Client: The target is Stress-response A/B barrel domain-containing protein: MVLIHTVAFTQLETATEAQIDAASAALSALAQSIESVEKVYFGRTFTTQRAKGYTHQLVVHLRGKDDLDVYAKHPEHVSVIQNHMVRIFDTANALAMDFEC

The starting antibody Fv is: VH: EVQLQESGPSLVKPSQTLSLTCSVTGDSITRIRMSWIRKFPGNKLEYMGYIRYLGETRYHPSLKSRISITRDTSKNQHYLQLSSVTTEDTATYYCANTHEDYWGEGTLVTVSA VL: DIVLTQSPATLSVTPGDSVSLSCRASQSVYTSLHWYQQKSHESPRLLIKYATKLESGIPSRFSGSGSGTDFTLSINSVETEDFGMYFCQQDFVFPSTFGGGTKLEIK

This is the structural model for those sequences.
Amino acid sequence: MVLIHTVAFTQLETATEAQIDAASAALSALAQSIESVEKVYFGRTFTTQRAKGYTHQLVVHLRGKDDLDVYAKHPEHVSVIQNHMVRIFDTANALAMDFEC
Amino acid sequence: EVQLQESGPSLVKPSQTLSLTCSVTGDSITRIRMSWIRKFPGNKLEYMGYIRYLGETRYHPSLKSRISITRDTSKNQHYLQLSSVTTEDTATYYCANTHEDYWGEGTLVTVSA
Amino acid sequence: DIVLTQSPATLSVTPGDSVSLSCRASQSVYTSLHWYQQKSHESPRLLIKYATKLESGIPSRFSGSGSGTDFTLSINSVETEDFGMYFCQQDFVFPSTFGGGTKLEIK
């Protein structure tokens, strides 16, 4: 059983590629710092026609849905949000979708 | 139902390699994280390491030079190898997914000359 | 490694008593603290996940509380099947670690 945690973000006009790269590295590191995280994927979409203005997708594999709240509130996750994501993405308009498989 | 069962020798001589198998039924090992945990005489539990469902491993730092956790997805089995054992490695060994609460029955391995 | 200190080491009670078992972490593990029961000749059994979440199939007389460094497992009205070992486990920081256990025994 795995929880597929998906979030789509829209890049802010002021975001730089260096900031995006730093956020990508910080997100990827969550697999090592948060035990409930199995895998992290993050990238810019290459399909835009139906993307509704979203520019990037984060996909996190968690051990199960019991881990979602713990992951969301985990200090390492909060640190990535505060130090990286809120500076470069429109986090208020982020789209989140979750399912187990 | 997911079921786990450890198998392997119950007696190993010092300096040899301890090799255990965890056989899994009821789910594919490609969908679950699998851990090895041992319980020493005196009830001390040690989390030895795990293999993630995509194949990445993590090992307890004190065991890192001696431990290997591998798997065979076609047989739906996980394996523990612990090299250069001493009498201090005498313990009951469990394979487990602690988060979903799946545990094998455990197997006592005694290291003795 | 994060050290988990459980107290008391042994707790002797009569069925029907209510008890509390303590687990103290050497540094904050936030809510990533779990409780297991292990009876003689059995494998561990998860009771409480993430400090307070009662696992499916576990009787409601079990409950957990705490966060950070101080955690408590409570059993209201102990039943005869509750006697055995109780362990706490943290998985906030790798490697995951277990407490030394509390033995719950009949008085």

Consultant: Every structure and outcome here reflects a computed view of the interface, not a laboratory measurement.

Client: Numbering sequentially along the heavy (HC) and light (LC) chains, the first step is HC Glu56→Lys/HC Glu100→Leu/LC Tyr30→Ser/LC Glu55→Gln. Would the complex be more or less stable?

Consultant: Less stable, by prediction, so the starting design remains the reference, our best so far. HC Glu56's hydrogen bond to target Gln32 disappears, as does LC Tyr30's packing against target Pro75. The other swapped residues had little or no contact. HC Thr98 now meets target Arg63, apparently too little compensation, though no single swap can be blamed.

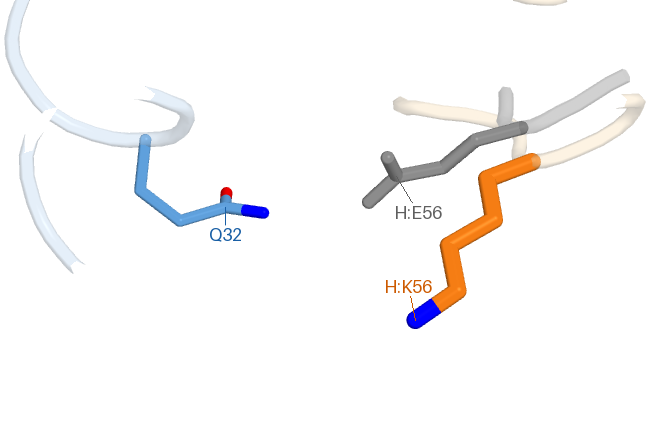
HC Glu56→Lys near target Gln32, with the old side chain gray, the new one orange and the target blue. The close-ups each come from a single predicted structure, whose polar contacts are dashed; only those that persist from model to model count as bonds in the text.

Client: Is HC Arg58→Gln an improvement over the reference?

Consultant: No, it's predicted to be a large step backward. The arginine forms a salt bridge with target Glu35 and a hydrogen bond to the backbone of target Gln32. With neutral glutamine, no reliable binding arrangement emerges, suggesting that the starting design leans on those interactions.

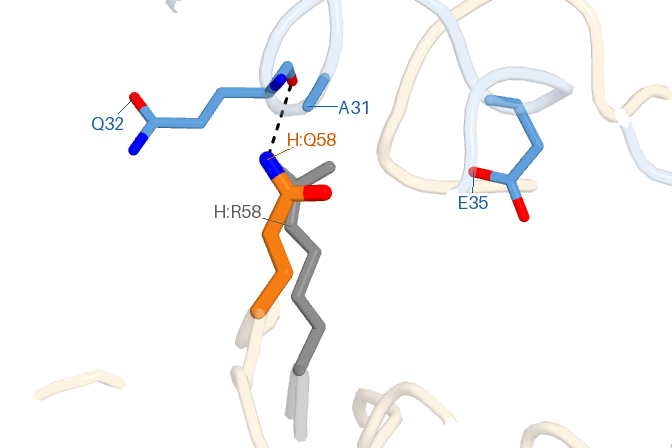
HC Arg58→Gln with target Ala31, Gln32 and Glu35.

Client: Does LC Tyr50→Asp represent an improvement in binding?

Consultant: No, a severe predicted regression, with no convincing placement on the target. The tyrosine hydrogen-bonds to target Arg63 and Asp67 and rests against target Val70. Aspartate lacks the ring's reach and would probably bring negative charge near an already acidic helix.

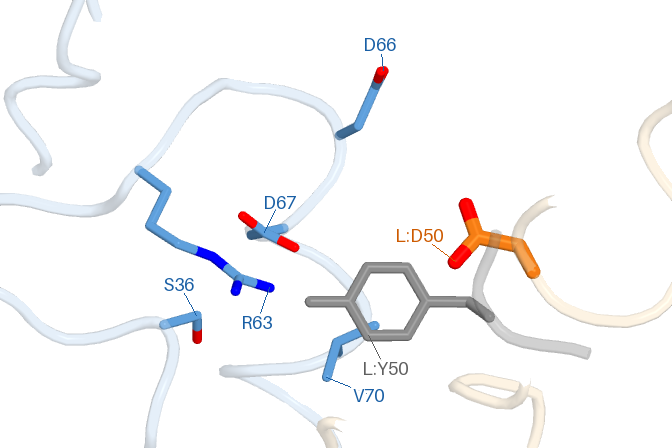
LC Tyr50→Asp with target Ser36, Arg63, Asp66, Asp67 and Val70.

Client: Should HC Leu54→Ile/HC Arg58→Asn/LC Asp91→Arg/LC Val93→Thr be considered a gain-of-binding variant?

Consultant: Yes, it gains predicted binding and becomes the reference. LC Thr93 hydrogen-bonds to target His74, where valine had no lasting contact. HC Asn58 gives up the salt bridge to target Glu35 but engages both backbone and side chain of target Gln32. HC Ile54 lies against target Lys39, as leucine did.

LC Arg91 replaces a salt bridge to target Arg63 with neighbouring positive charges, which looks unfavorable. Elsewhere, LC Lys53 takes over target Asp66 from LC Lys49, LC Tyr30 shifts from target Pro75 to Lys73, and HC Tyr50 loses its bond to target Glu35. The gain belongs to the combination.

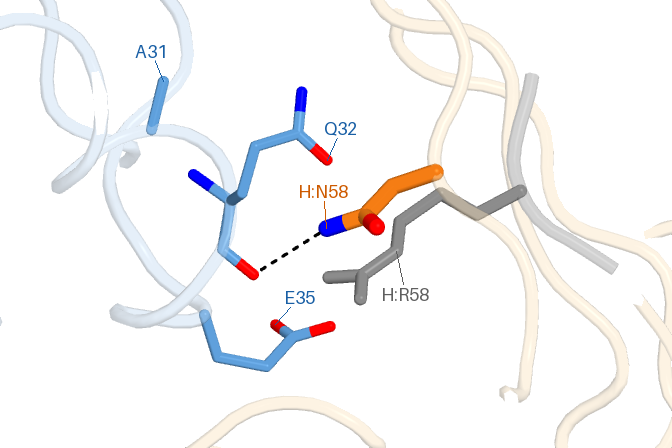
HC Arg58→Asn with target Ala31, Gln32 and Glu35.

Client: If HC Glu100→Pro/LC Ser96→Asp went in, would the complex be more or less stable?

Consultant: Less stable, as modelled. LC Ser96 sits against target Glu35, and aspartate keeps that contact while adding a negative charge, so repulsion is plausible. HC position 100 has no lasting contact either way, although proline could also strain its loop.

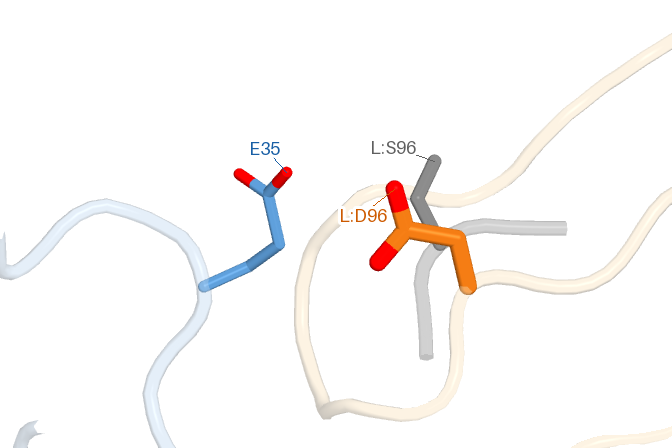
LC Ser96→Asp beside target Glu35.

Client: Does HC Arg33→Ser/HC Asn58→Ala improve on the reference?

Consultant: No, predicted binding falls sharply, and the complex has no dependable geometry. HC Arg33, in the first heavy-chain binding loop, forms salt bridges with target Glu35 and Glu38, while HC Asn58 bonds to target Gln32. Serine lacks the charge and alanine the amide; either loss could matter.

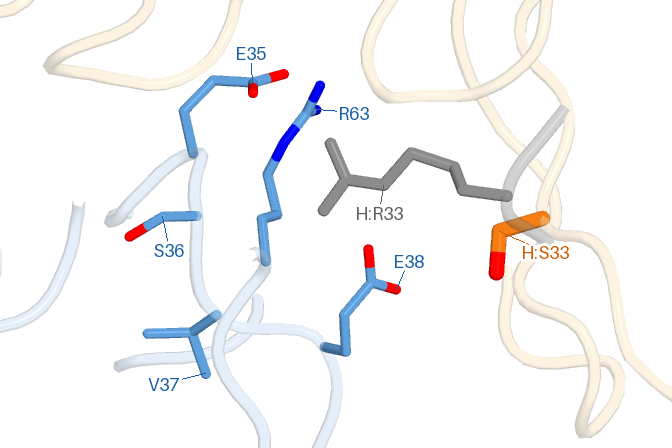
HC Arg33→Ser, laid onto the earlier design's pose, with target Glu35, Ser36, Val37, Glu38 and Arg63.

Client: Does HC Asn58→Arg/HC His99→Tyr represent an improvement?

Consultant: No, computed binding is about the same, and the reference stays. HC Arg58 keeps the bonds to target Gln32 and reaches the backbone of target Ala31. HC Tyr99 still leans on target Arg63 but trades histidine's hydrogen bond there for one to target Glu35. LC Tyr50 also picks up target Val70, yet the added contacts bring no clear benefit.

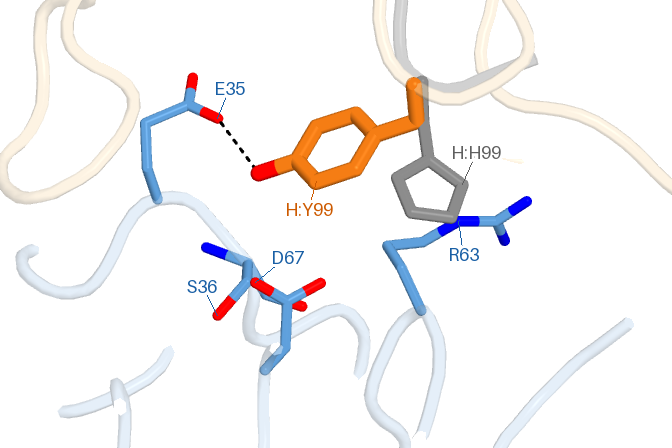
HC His99→Tyr with target Glu35, Ser36, Arg63 and Asp67.

Client: Is LC Phe94→Asn a gain-of-binding swap?

Consultant: Yes, it's predicted to gain binding, and it joins the reference. This position, in the third light-chain loop, keeps its packing and backbone hydrogen bond with target Ser33. Asparagine adds a bond to the backbone of target Gln32 and contact with target Glu35. An amide probably suits this polar stretch better than a hydrophobic ring, even though HC Asn58 and LC Ser96 lose some packing.

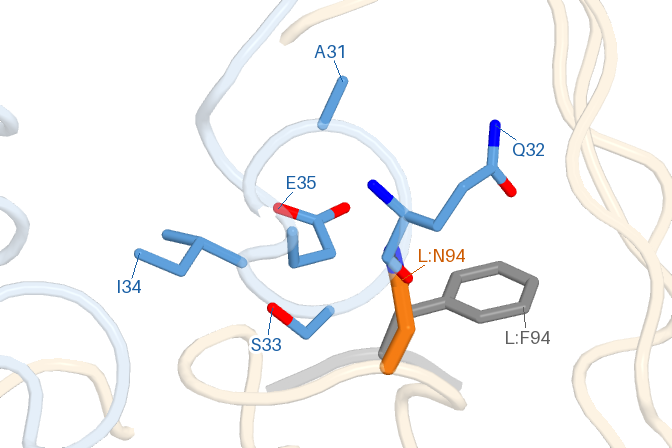
LC Phe94→Asn with target Ala31, Gln32, Ser33, Ile34 and Glu35.

Client: With LC Tyr30→Ser alone, would the complex be more or less stable?

Consultant: About equally stable in the prediction, so tyrosine stays. It hydrogen-bonds to target Asp69 and Lys73 and covers target Val70, while serine holds none of them. The contacts don't explain why that costs so little.

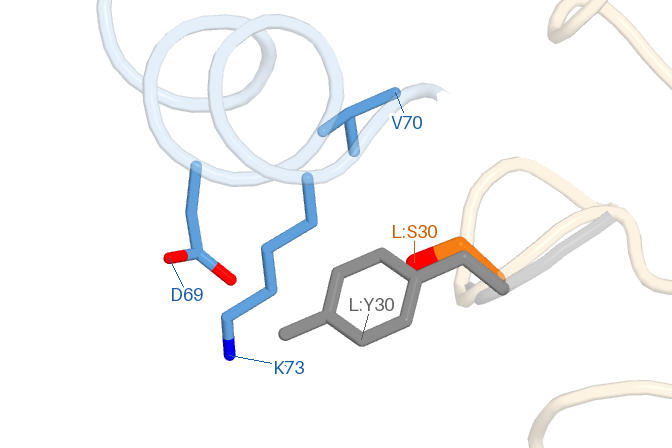
LC Tyr30→Ser with target Asp69, Val70 and Lys73.

Client: Is LC Thr93→Glu an improvement over the reference?

Consultant: No, it's a predicted step backward. Threonine's hydrogen bond to target His74 goes, and the binder sits differently, with glutamate only grazing target Ala92. The longer, charged side chain may not fit where the small hydroxyl did.

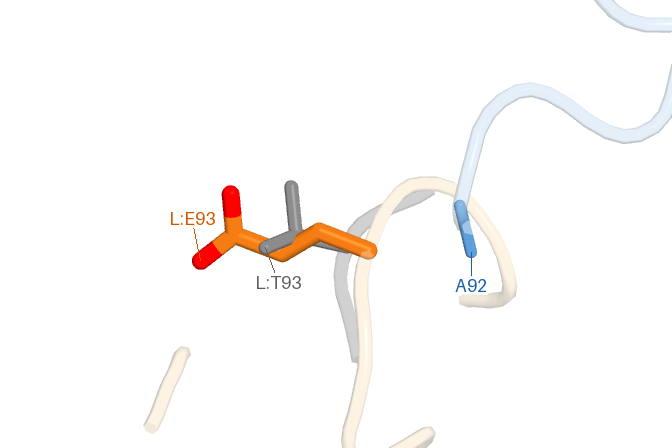
LC Thr93→Glu near target Ala92, with the old binder laid onto the new pose.

Client: Does HC Arg33→Pro/LC Phe92→Leu improve binding?

Consultant: No, it's a major computed regression, leaving the binder's placement uncertain. Proline cannot replace HC Arg33's salt bridges to target Glu35 and Glu38 and may distort the backbone. Leucine lacks the flat ring that LC Phe92 lays against target Val70, His74 and Pro75. Their shares of the damage can't be separated.

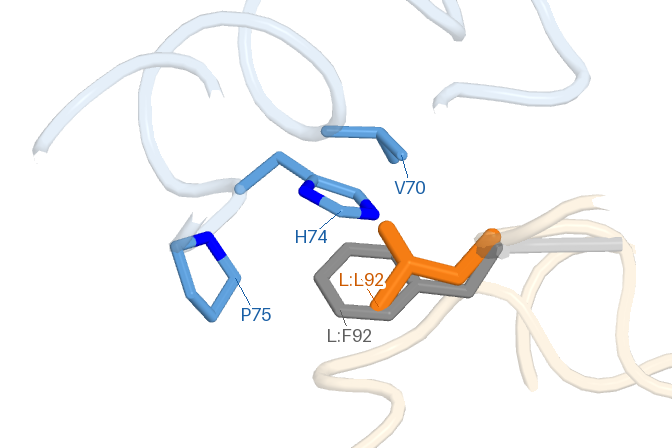
LC Phe92→Leu, laid onto the earlier design's pose, with target Val70, His74 and Pro75.

Client: Should LC Ser32→Thr count as a gain-of-binding variant?

Consultant: No, it loses predicted binding. Serine, in the first light-chain loop, fits against target Val70, whereas threonine only brushes target Arg63, Asp67 and Val70. LC Phe92's backbone also loses its bond to target His74. The extra methyl group may hold the surfaces apart.

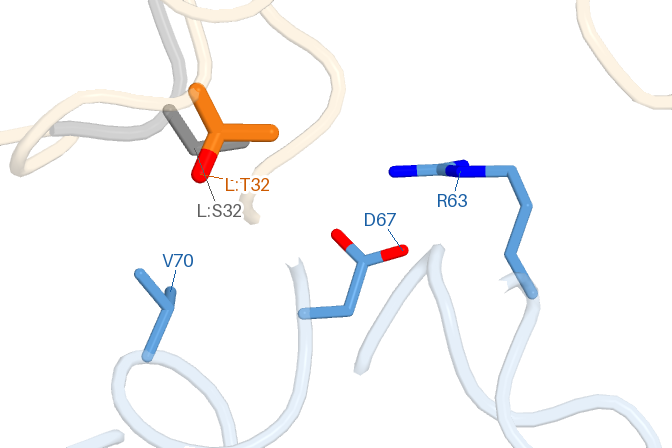
LC Ser32→Thr with target Arg63, Asp67 and Val70.

Client: Would HC Tyr53→Ile/HC Ile54→Tyr/LC Phe92→Tyr/LC Asn94→Ser make the complex more or less stable?

Consultant: Less stable, as computed. HC Ile53 loses tyrosine's hydrogen bond to target His61 and most of its packing against target Val2 and Glu38, although HC Tyr54 now bonds to that histidine. LC Tyr92 preserves phenylalanine's contacts. LC Ser94 drops the bond to target Gln32's backbone, and HC Arg52 drops its bond to target Glu38's backbone. Together, the losses seem to outweigh the replacement bond.

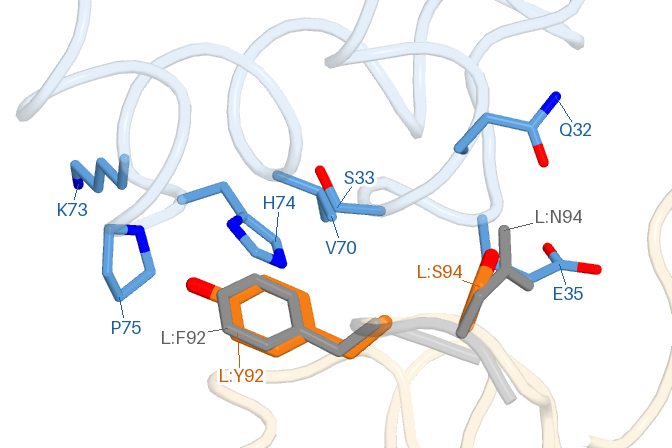
LC Phe92→Tyr/LC Asn94→Ser with target Gln32, Ser33, Glu35, Val70, Lys73, His74 and Pro75.

Client: Is LC Tyr50→Asn/LC Phe92→Ala an improvement over the reference?

Consultant: No, it's a large predicted setback. LC Asn50 merely skims target Asp66 and Asp67, where tyrosine packed and formed a hydrogen bond. LC Ala92 retains the backbone bond to target Glu35 but loses target Val70, His74 and Pro75. Removing both rings probably leaves this face poorly covered.

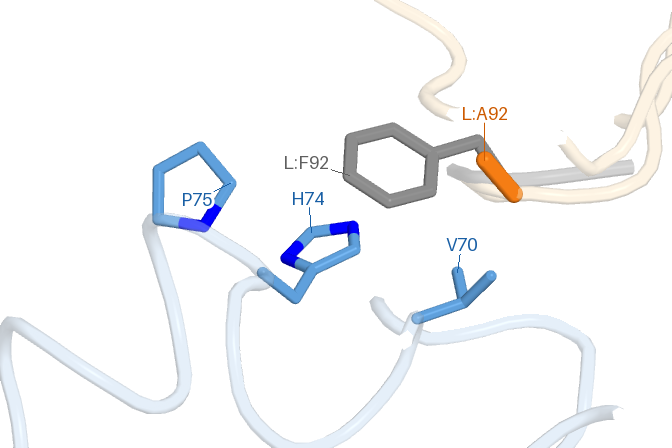
LC Phe92→Ala with target Val70, His74 and Pro75.

Client: Does LC Asn94→Gln represent an improvement?

Consultant: No, a modelled regression. Glutamine retains the contacts with target Ser33 and Glu35, but its amide bonds to the backbone of target Ala31 instead of Gln32. HC Asn58 also loses its bond to target Gln32's backbone. The extra carbon appears to disturb the local hydrogen-bond geometry.

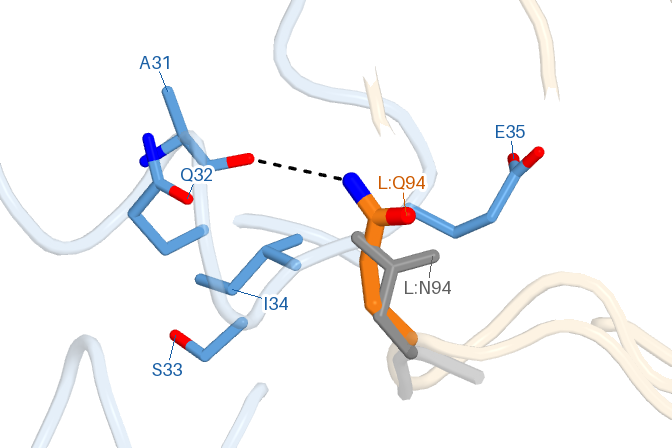
LC Asn94→Gln with target Ala31, Gln32, Ser33, Ile34 and Glu35.

Client: Should LC Ser32→Ala be considered a gain-of-binding variant?

Consultant: Yes, it gains computed binding and becomes the reference. Both residues rest against target Val70, so the contacts alone don't explain it. Given threonine's result, a reasonable inference is that space is tight, and that a small nonpolar group suits the valine better than a hydroxyl.

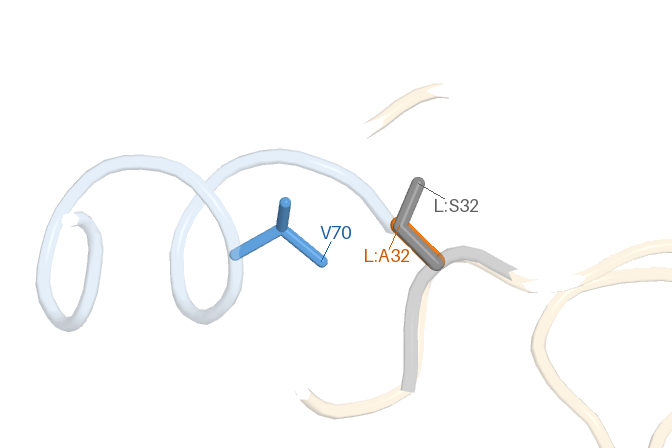
LC Ser32→Ala beside target Val70.

Client: If HC Arg52→Met/HC Glu100→Leu went in, would the complex be more or less stable?

Consultant: More stable, by prediction, and both swaps are kept. HC Met52 still lies against target Glu38 but gives up arginine's bonds to the backbone of target Ala31 and Glu38. HC Leu100 makes no lasting contact, yet removes a negative charge near target Glu35. Relief of repulsion may help, but neither swap is isolated, and the earlier combinations removing that glutamate fared worse.

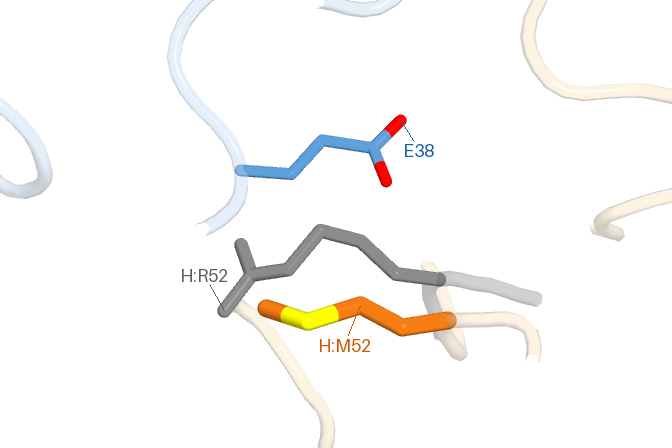
HC Arg52→Met beside target Glu38, with the old binder laid onto the new pose.

Client: Which design is best overall?

Consultant: The one carrying HC Arg52→Met/HC Leu54→Ile/HC Arg58→Asn/HC Glu100→Leu and LC Ser32→Ala/LC Asp91→Arg/LC Val93→Thr/LC Phe94→Asn. It is predicted to bind far better than the start, with a confidently modelled interface.

Its sequence is: VH: EVQLQESGPSLVKPSQTLSLTCSVTGDSITRIRMSWIRKFPGNKLEYMGYIMYIGETNYHPSLKSRISITRDTSKNQHYLQLSSVTTEDTATYYCANTHLDYWGEGTLVTVSA VL: DIVLTQSPATLSVTPGDSVSLSCRASQSVYTALHWYQQKSHESPRLLIKYATKLESGIPSRFSGSGSGTDFTLSINSVETEDFGMYFCQQRFTNPSTFGGGTKLEIK

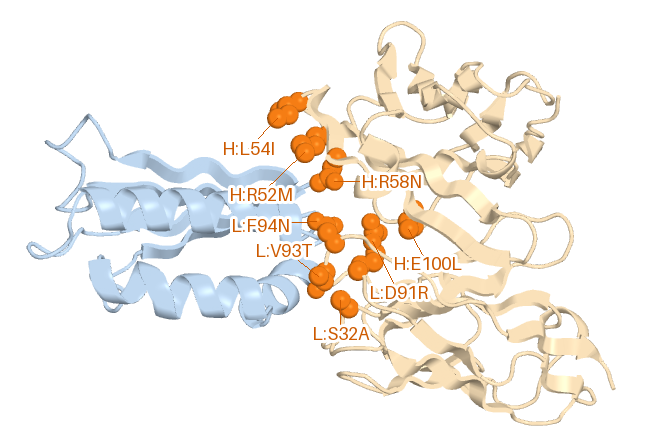
The whole final complex, with the target pale blue, the binder pale orange and side chains that differ from the start as orange spheres.

Client: What does this target want from a binder?

Consultant: The predictions favor positive side chains facing its acidic residues. In the final complex, HC Arg33 pairs with target Glu38, LC Lys53 with target Asp66, and LC Arg91 with target Glu35, despite nearby target Arg63.

They also favor aromatic rings around target Val70: LC Tyr50 toward target Asp66 and Asp67, and LC Phe92 toward target His74 and Pro75. Beside that valine, LC position 32 does best as a small alanine. Short polar side chains suit the third light-chain loop, with LC Thr93 bonding to target His74 and LC Asn94 to the backbone around target Gln32.

They disfavor acids at LC positions 50 and 93, and probably 96, along with threonine at LC 32 and glutamine at LC 94. Replacing HC Arg33 looks risky, though it is only changed in combinations. HC position 58 accommodates arginine or asparagine, while glutamine fares badly in the starting design. LC Tyr30, for all its contacts, appears replaceable in the later interface.